The target is the C-deglycosylation enzyme beta subunit from Actinomycetes.

Target sequence: MFDRYILVPGSLENDLDAGEVVGFRVRVRAGYYRGFRLAMLEELRVTVDGVTYGRKDVTLEVGKGAPRSLDELETEFEQAWEFGEPATLHVRLAGGLAPGAHGIELYERIRISYFPKPAEYTLAGVQVVA

Starting binder sequence: QVKELVKQQREYLEKQLEEYGEFPEDQKIIYKNFLKMLKIVYKEYKGEFSEEEKKEFKKEVEKLLEEYKEELKGLGEDIEELKKALQ

Backbone model:
Amino acid sequence: MFDRYILVPGSLENDLDAGEVVGFRVRVRAGYYRGFRLAMLEELRVTVDGVTYGRKDVTLEVGKGAPRSLDELETEFEQAWEFGEPATLHVRLAGGLAPGAHGIELYERIRISYFPKPAEYTLAGVQVVA
Amino acid sequence: QVKELVKQQREYLEKQLEEYGEFPEDQKIIYKNFLKMLKIVYKEYKGEFSEEEKKEFKKEVEKLLEEYKEELKGLGEDIEELKKALQ
């Protein structure tokens, strides 16, 4: 249901570097109804077919900038991730994903200053690797 | 199925209103998001639509705009942007 908004259709692909498959990518949207500064993104995890990739494995590319880890984003107070704006989530994984359908679950945790605890979103969908 | 895609956007709107829509200022943001989502879904799926399905999508959107017309007061620019995207 929400996957038709949050996961951009047909966007799951393996990543290549120097001819080798080094991971995969998928385009995603944030779950919060307003824009927020990227430094407020506390956690971003993706689970593919039951395997979870987190902080050490993921980078996020918002707009035309380079992909950045969560550690690199901790100091990004100028750029926001806006409602409806797709970003590219890259996951380091030697060999990437097999061709075919994969279940994808995204977890986002966002620090909103007036909330008693961080906002959390779990987003799920199915995508196909060609 | 075009009707299912449009229904899902309505369901998302309703969930956003339930979660965040206590105050009018937030309700307005959520309705703007709803119009943006309809545009996004059309743009991303239209390459797979027949001409008949495009017409059906436009019809379903018009039904939603009429259904929520009171709530959408003040969002005329967002509505026009959506209508342009559906042409």

All structures and binding outcomes described here come from a structure prediction model, and none has been measured.

What happens when I29M and I40A are made together in the binder's second helix? Predicted affinity decreases sharply. In the starting design, I29 rests against target Y33 and R34, while I40 only grazes target R29 and G84. With a flexible methionine and a small alanine in their places, the binder cannot be positioned reliably, and either change could be responsible.

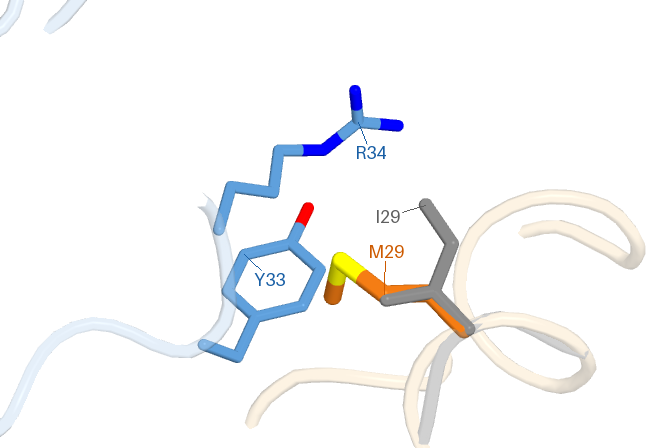
Close-up of I29M overlaid on the earlier pose, with the old side chain in gray, the new one in orange, and target Y33 and R34 in blue. Each close-up shows one of several predicted models, with close polar atoms joined by dashes; a bond that most other predictions lack is treated as absent in the text.

How does E44Y, further along that helix, fare? It is predicted to weaken binding greatly. E44 forms a salt bridge with target R29, which a neutral tyrosine cannot do. No dependable complex emerges, suggesting that the charge pair helps anchor the binder.

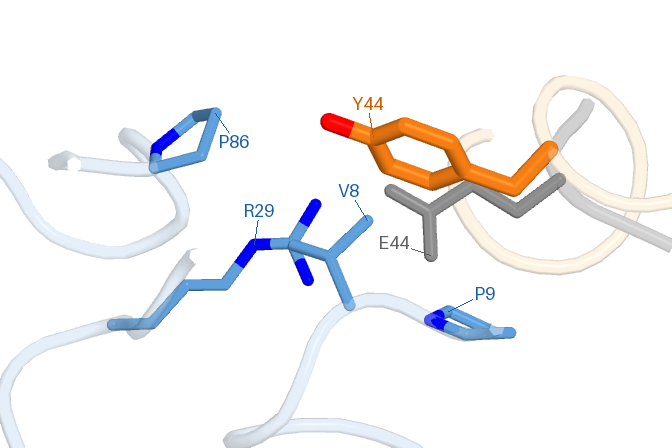
E44Y on the earlier pose, with target V8, P9, R29 and P86.

What about I40H alone? This design is predicted to bind much more weakly, and its placement is uncertain. The isoleucine's faint contact with target R29 and G84 hardly explains so large an effect, though a polar ring may fit poorly there.

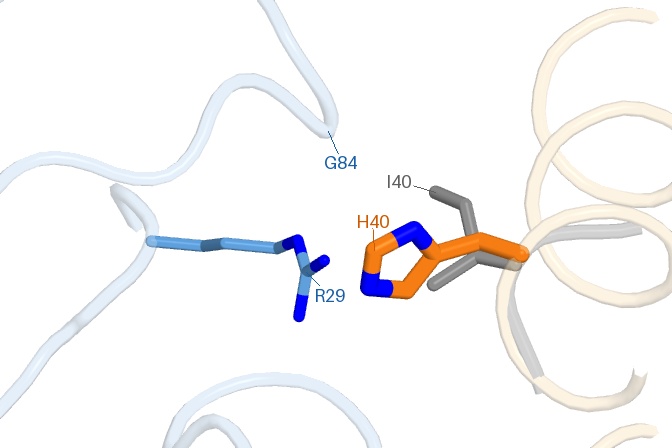
I40H on the earlier pose, beside target R29 and G84.

In the first helix, what does Y20V do? Predicted affinity decreases. The binder's tyrosine lies against target Y32 and Y33 and hydrogen bonds to target Y121. Valine keeps only the Y33 contact, presumably because it lacks both the ring's reach and the hydroxyl.

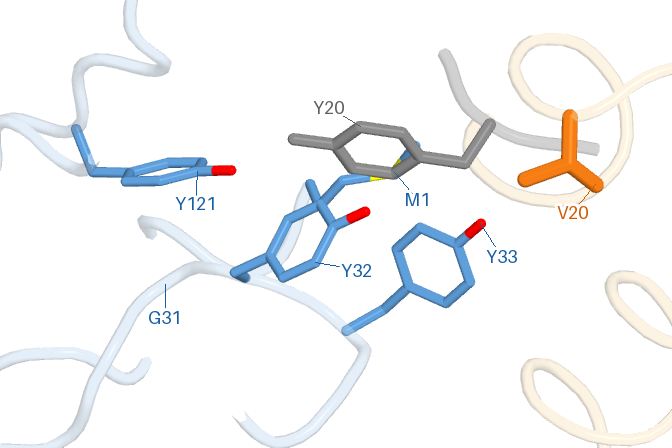
Y20V with target M1, G31, Y32, Y33 and Y121.

And Q16R, one turn earlier? The change is predicted to be highly damaging. Q16 merely brushes target Y33, yet with arginine the model finds no convincing arrangement. There is little contact to lose, so the added length or charge may be the problem.

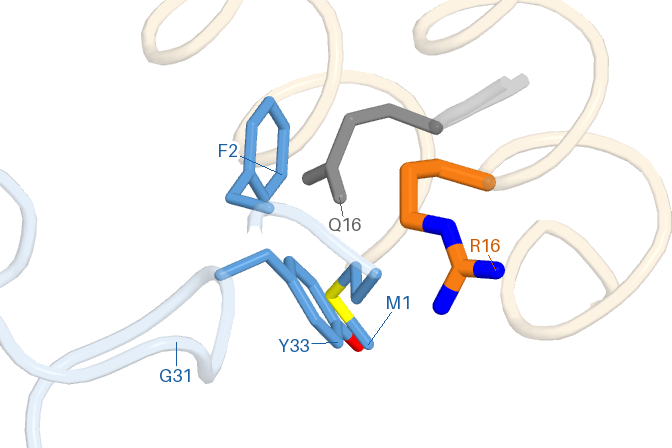
Q16R with target M1, F2, G31 and Y33.

Where does Y20M lead? To a large decrease in predicted affinity. Methionine touches target Y33 and F115 but gives up the tyrosine's contacts with Y32 and Y121, and binder Y12 loses target F83. A flexible chain seems a poor substitute for the ring, although the contacts do not clearly explain why it fares worse than valine.

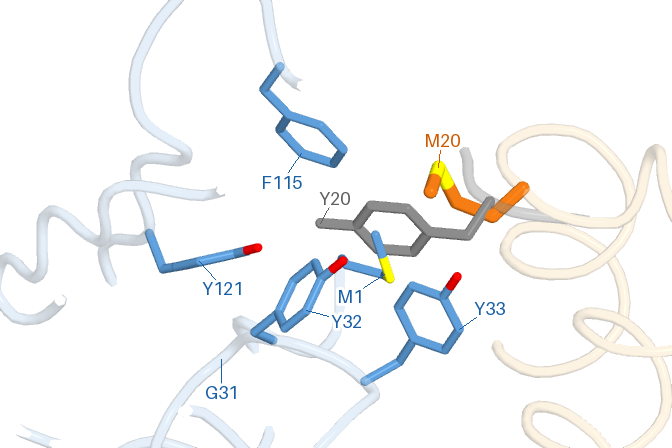
Y20M with target M1, G31, Y32, Y33, F115 and Y121.

Back in the second helix, what follows from E44I? It is predicted to weaken binding severely. The salt bridge to target R29 is removed, and the binder has no reliable position. Since an aliphatic replacement suffers as the aromatic one does, the missing charge is the likely common cause.

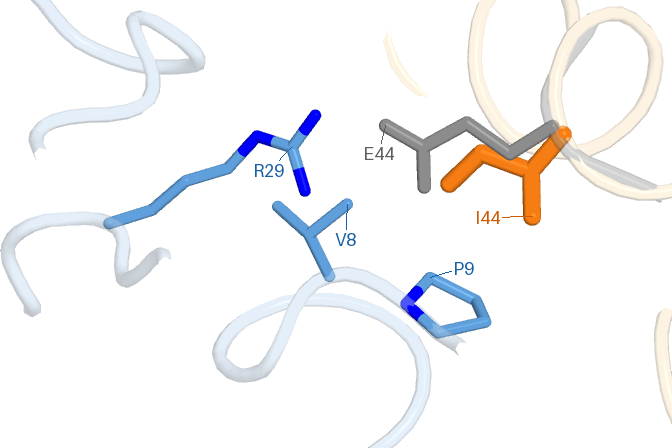
E44I on the earlier pose, with target V8, P9 and R29.

What if D26V and E44L, at opposite ends of that helix, are combined? Predicted affinity decreases steeply, leaving no trustworthy complex. Binder D26 normally touches and hydrogen bonds to target Y33 and pairs with target R34, while E44 pairs with target R29. Hydrophobic side chains can make neither salt bridge, but the separate cost of D26V is unknown.

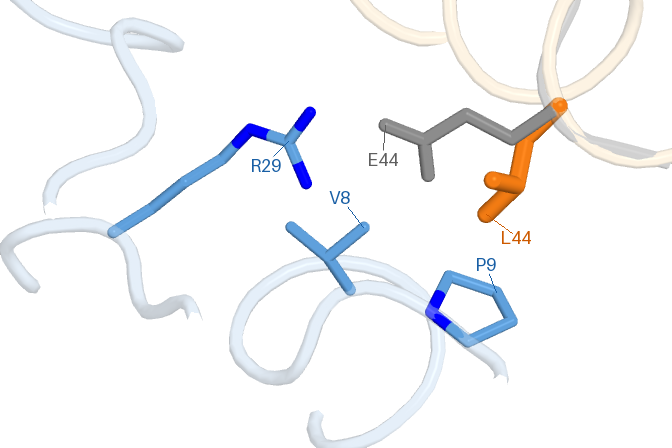
E44L on the earlier pose, with target V8, P9 and R29.

How does Y20I compare with the incumbent, which is still the starting design? It is predicted to bind more weakly. Like valine, isoleucine retains target Y33 and loses Y32 and Y121. Binder Y12 trades its contact with target F83 for hydrogen bonds to target D3 and R4, which apparently do not make up the difference.

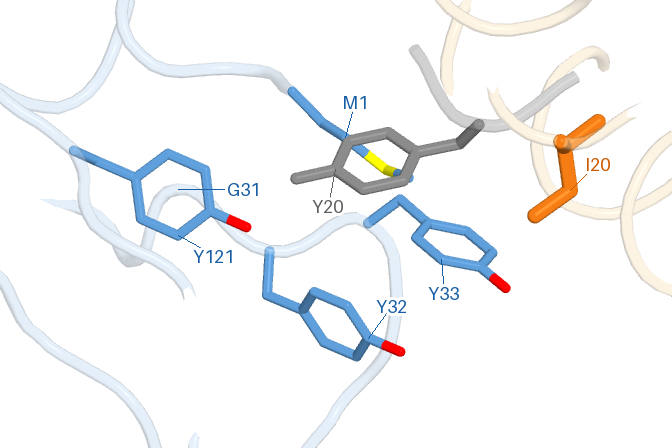
Y20I with target M1, G31, Y32, Y33 and Y121.

What comes of pairing Q8D in the first helix with Y45Q in the second? The pair is predicted to be very damaging. Position 8 exchanges a hydrogen bond and packing with target R4 for a salt bridge, while position 45 lets go of target P9. Binder Q16 and Y20 gain contacts at the target's N terminus, but Y20 loses target Y32 and Y121, and Y12 loses target F83. A new charge pair, it seems, need not offset losses spread across an interface.

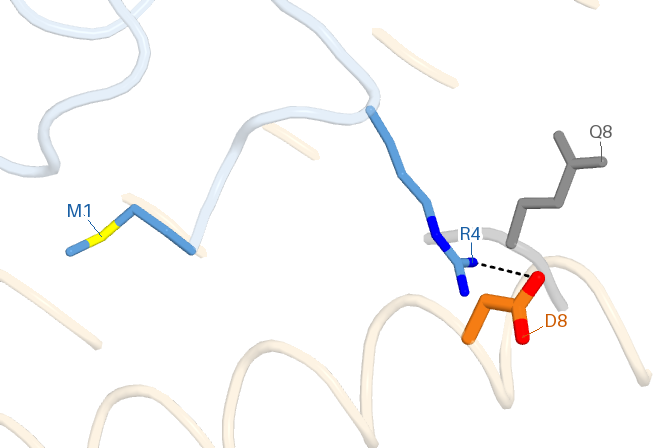
Q8D with target M1 and R4.

What does an acid in the first helix, Y20E, bring? A decrease in predicted affinity. Glutamate touches target Y33 but not Y32 or Y121. Elsewhere, binder Y45 gains target R4 and binder Y12 loses target F83. Charged or hydrophobic, these replacements for Y20 all miss the same partners, which argues for an aromatic ring.

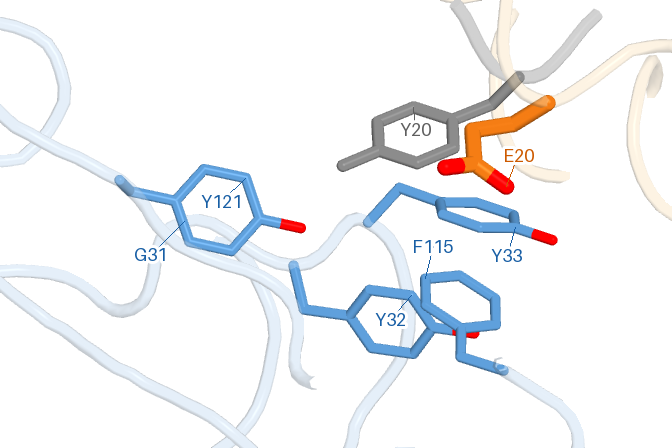
Y20E with target G31, Y32, Y33, F115 and Y121.

What is the effect of Y31F, which removes a hydroxyl from the binder's second helix? Predicted affinity increases, and this design becomes the incumbent. Neither residue makes lasting contact with the target. However, binder I40 now meets target Y5 and binder Y45 meets target R4, although Y12 loses target F83. The benefit is probably indirect, perhaps through better packing among the binder's own helices.

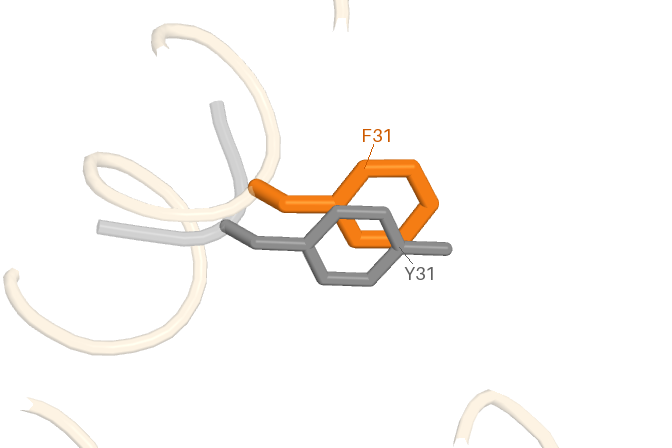
Y31F, with no target residue near enough to be drawn.

With F31 carried forward, how do V41A in the second helix and F57N in the third behave? They are predicted to weaken binding greatly, and no reliable placement is found. V41 sits against target R4 and Y5, and alanine offers less surface to them. F57 has no steady target contact, so a polar replacement might instead disturb the binder's fold. The two effects cannot be separated.

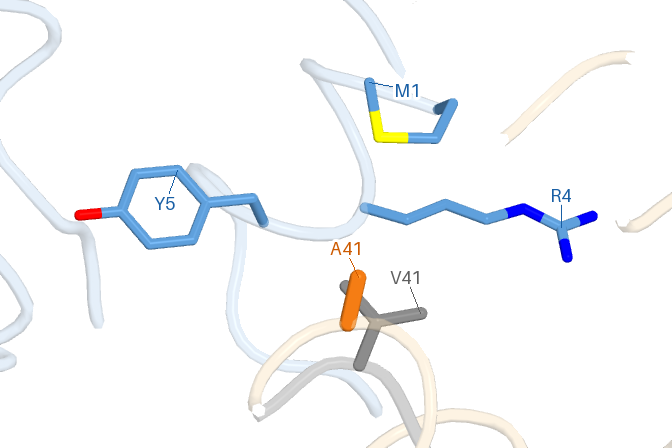
V41A with target M1, R4 and Y5.

What about Q8I together with Y45M? The design is predicted to bind far more weakly. In the incumbent, Q8 touches target M1 and hydrogen bonds to its backbone, while Y45 lies against target R4 and P9. Isoleucine cannot make that bond and methionine lacks the flat ring, and either loss may explain why the complex becomes uncertain.

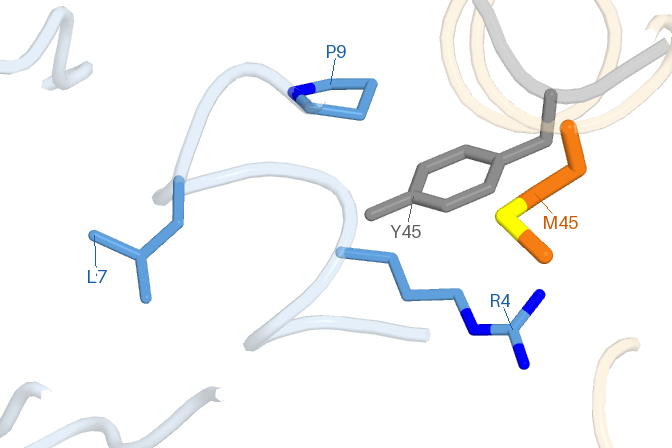
Y45M on the earlier pose, with target R4, L7 and P9.

And N33V with Y45I, both in the second helix? Predicted affinity decreases sharply, with no well-defined docking. Binder N33 hydrogen bonds to the backbone of target Y33 and touches target F83. Valine removes the amide that makes this bond, while isoleucine removes the ring that meets target R4 and P9. Both may contribute.

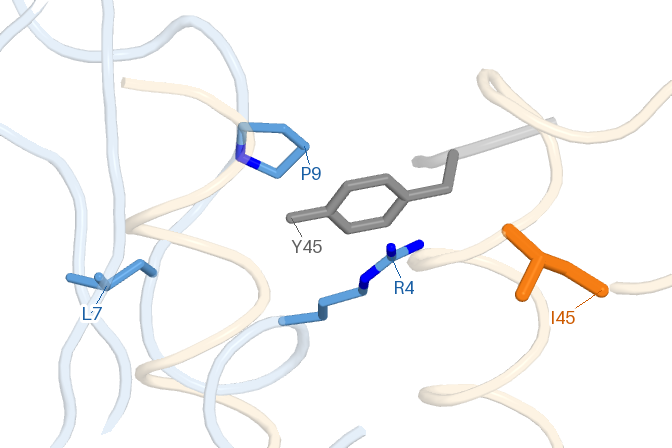
Y45I on the earlier pose, with target R4, L7 and P9.

How does the binder respond to Y20F with V41S? The pair is predicted to weaken binding. Phenylalanine preserves the packing against target Y32 and Y33 but cannot hydrogen bond to Y121. Serine gives up valine's contacts with target R4 and Y5, and binder I40 also loses Y5. Binder Q8 and Y12 regain target R4 and F83, respectively, apparently without compensating. Neither change can be blamed alone.

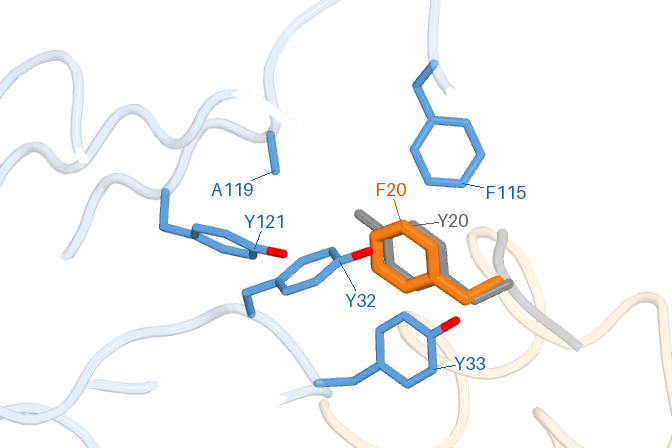
Y20F with target Y32, Y33, F115, A119 and Y121.

What happens with Q8E, which turns an amide into an acid? It is predicted to be strongly damaging. Position 8 shifts from target M1 to F2, and binder I40 loses target Y5, though binder K36 gains packing against target F83. Glutamate cannot donate a hydrogen bond as glutamine can, which may account for the lost bond to the M1 backbone.

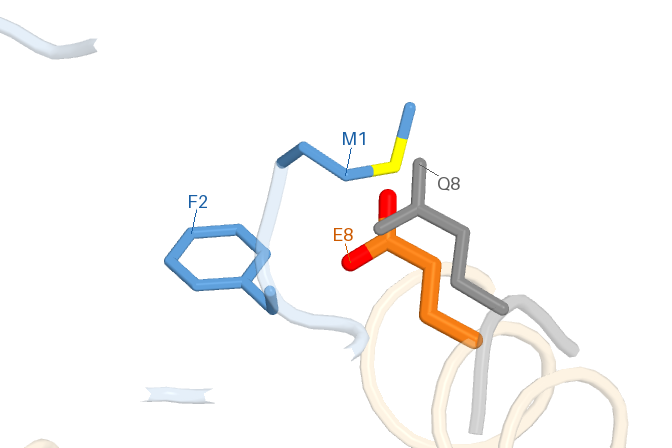
Q8E with target M1 and F2.

What results from Y12W in the first helix and V41T in the second? The design is predicted to bind more tightly and becomes the incumbent. Where Y12 touches only target F2, tryptophan spans target F2, Y33 and F83 and hydrogen bonds to the backbone of target G31. Binder Q16 also gains packing against target Y33 and a hydrogen bond to target Y121. T41 only skims target Y5, whereas valine rests on both R4 and Y5. A larger ring plausibly suits this aromatic patch, but neither change is tested alone, so the gain belongs to the pair.

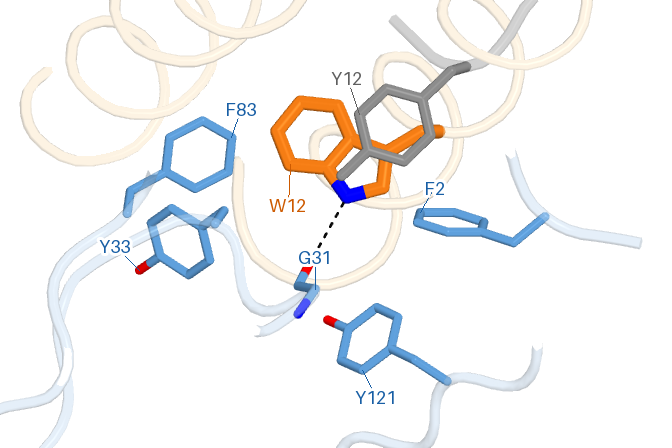
Y12W with target F2, G31, Y33, F83 and Y121.

On this background, what does Q9H in the first helix do? Predicted affinity decreases. Q9 has only a glancing contact with target Y5, and histidine has no steady partner. Yet binder W12 loses its bond to target G31, and Q16 loses target Y33 and Y121, while Y45 gains a bond to the backbone of target R4. The change may alter how the first helix is seated.

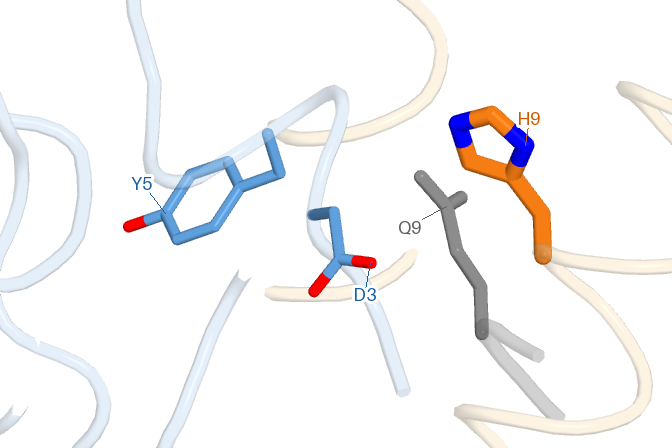
Q9H with target D3 and Y5.

The best design overall carries Y12W, Y31F and V41T, and is predicted to bind much more tightly than the starting design, with a confidently modelled interface.

Final binder sequence: QVKELVKQQREWLEKQLEEYGEFPEDQKIIFKNFLKMLKITYKEYKGEFSEEEKKEFKKEVEKLLEEYKEELKGLGEDIEELKKALQ

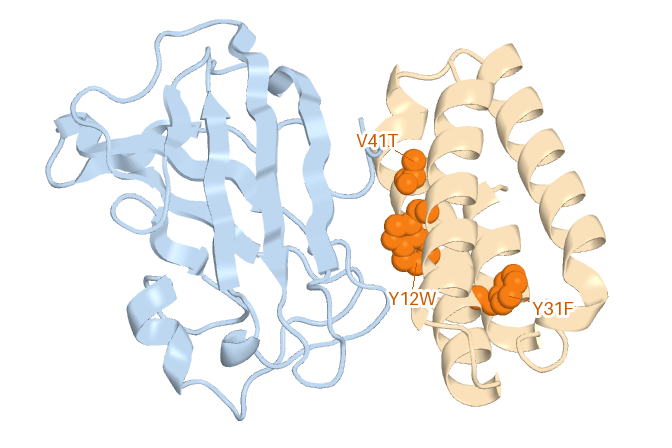
The whole final complex, with the target in pale blue, the binder in pale orange, and side chains that differ from the start as orange spheres.

So what does this target want from a binder? The predictions favor large aromatic side chains on the first helix: W12 against target F2, Y33 and F83, and Y20 against target Y32, Y33 and F115. Between them, neutral Q16 supplies the hydrogen bond to target Y121 that Y20 makes in the starting design.

On the second helix, the favored design has acids at 26 and 44, paired with target R34 and R29. Hydrophobic I29 and I30 meet target Y33, M37 and I40 meet target Y5, and the ring of Y45 covers target R4 and P9. Polar N33 and K36 bond to the target backbone at Y33 and F83. Away from the interface, phenylalanine at binder position 31 is predicted to be advantageous.

The predictions disfavor replacing the ring at 20, removing the charge at 44, and introducing glutamate at 8, arginine at 16, or histidine at 9 or 40. Designs that replace D26, N33 or Y45 also fare poorly, though always alongside another change. Even a residue that scarcely reaches the target should not be assumed free to vary.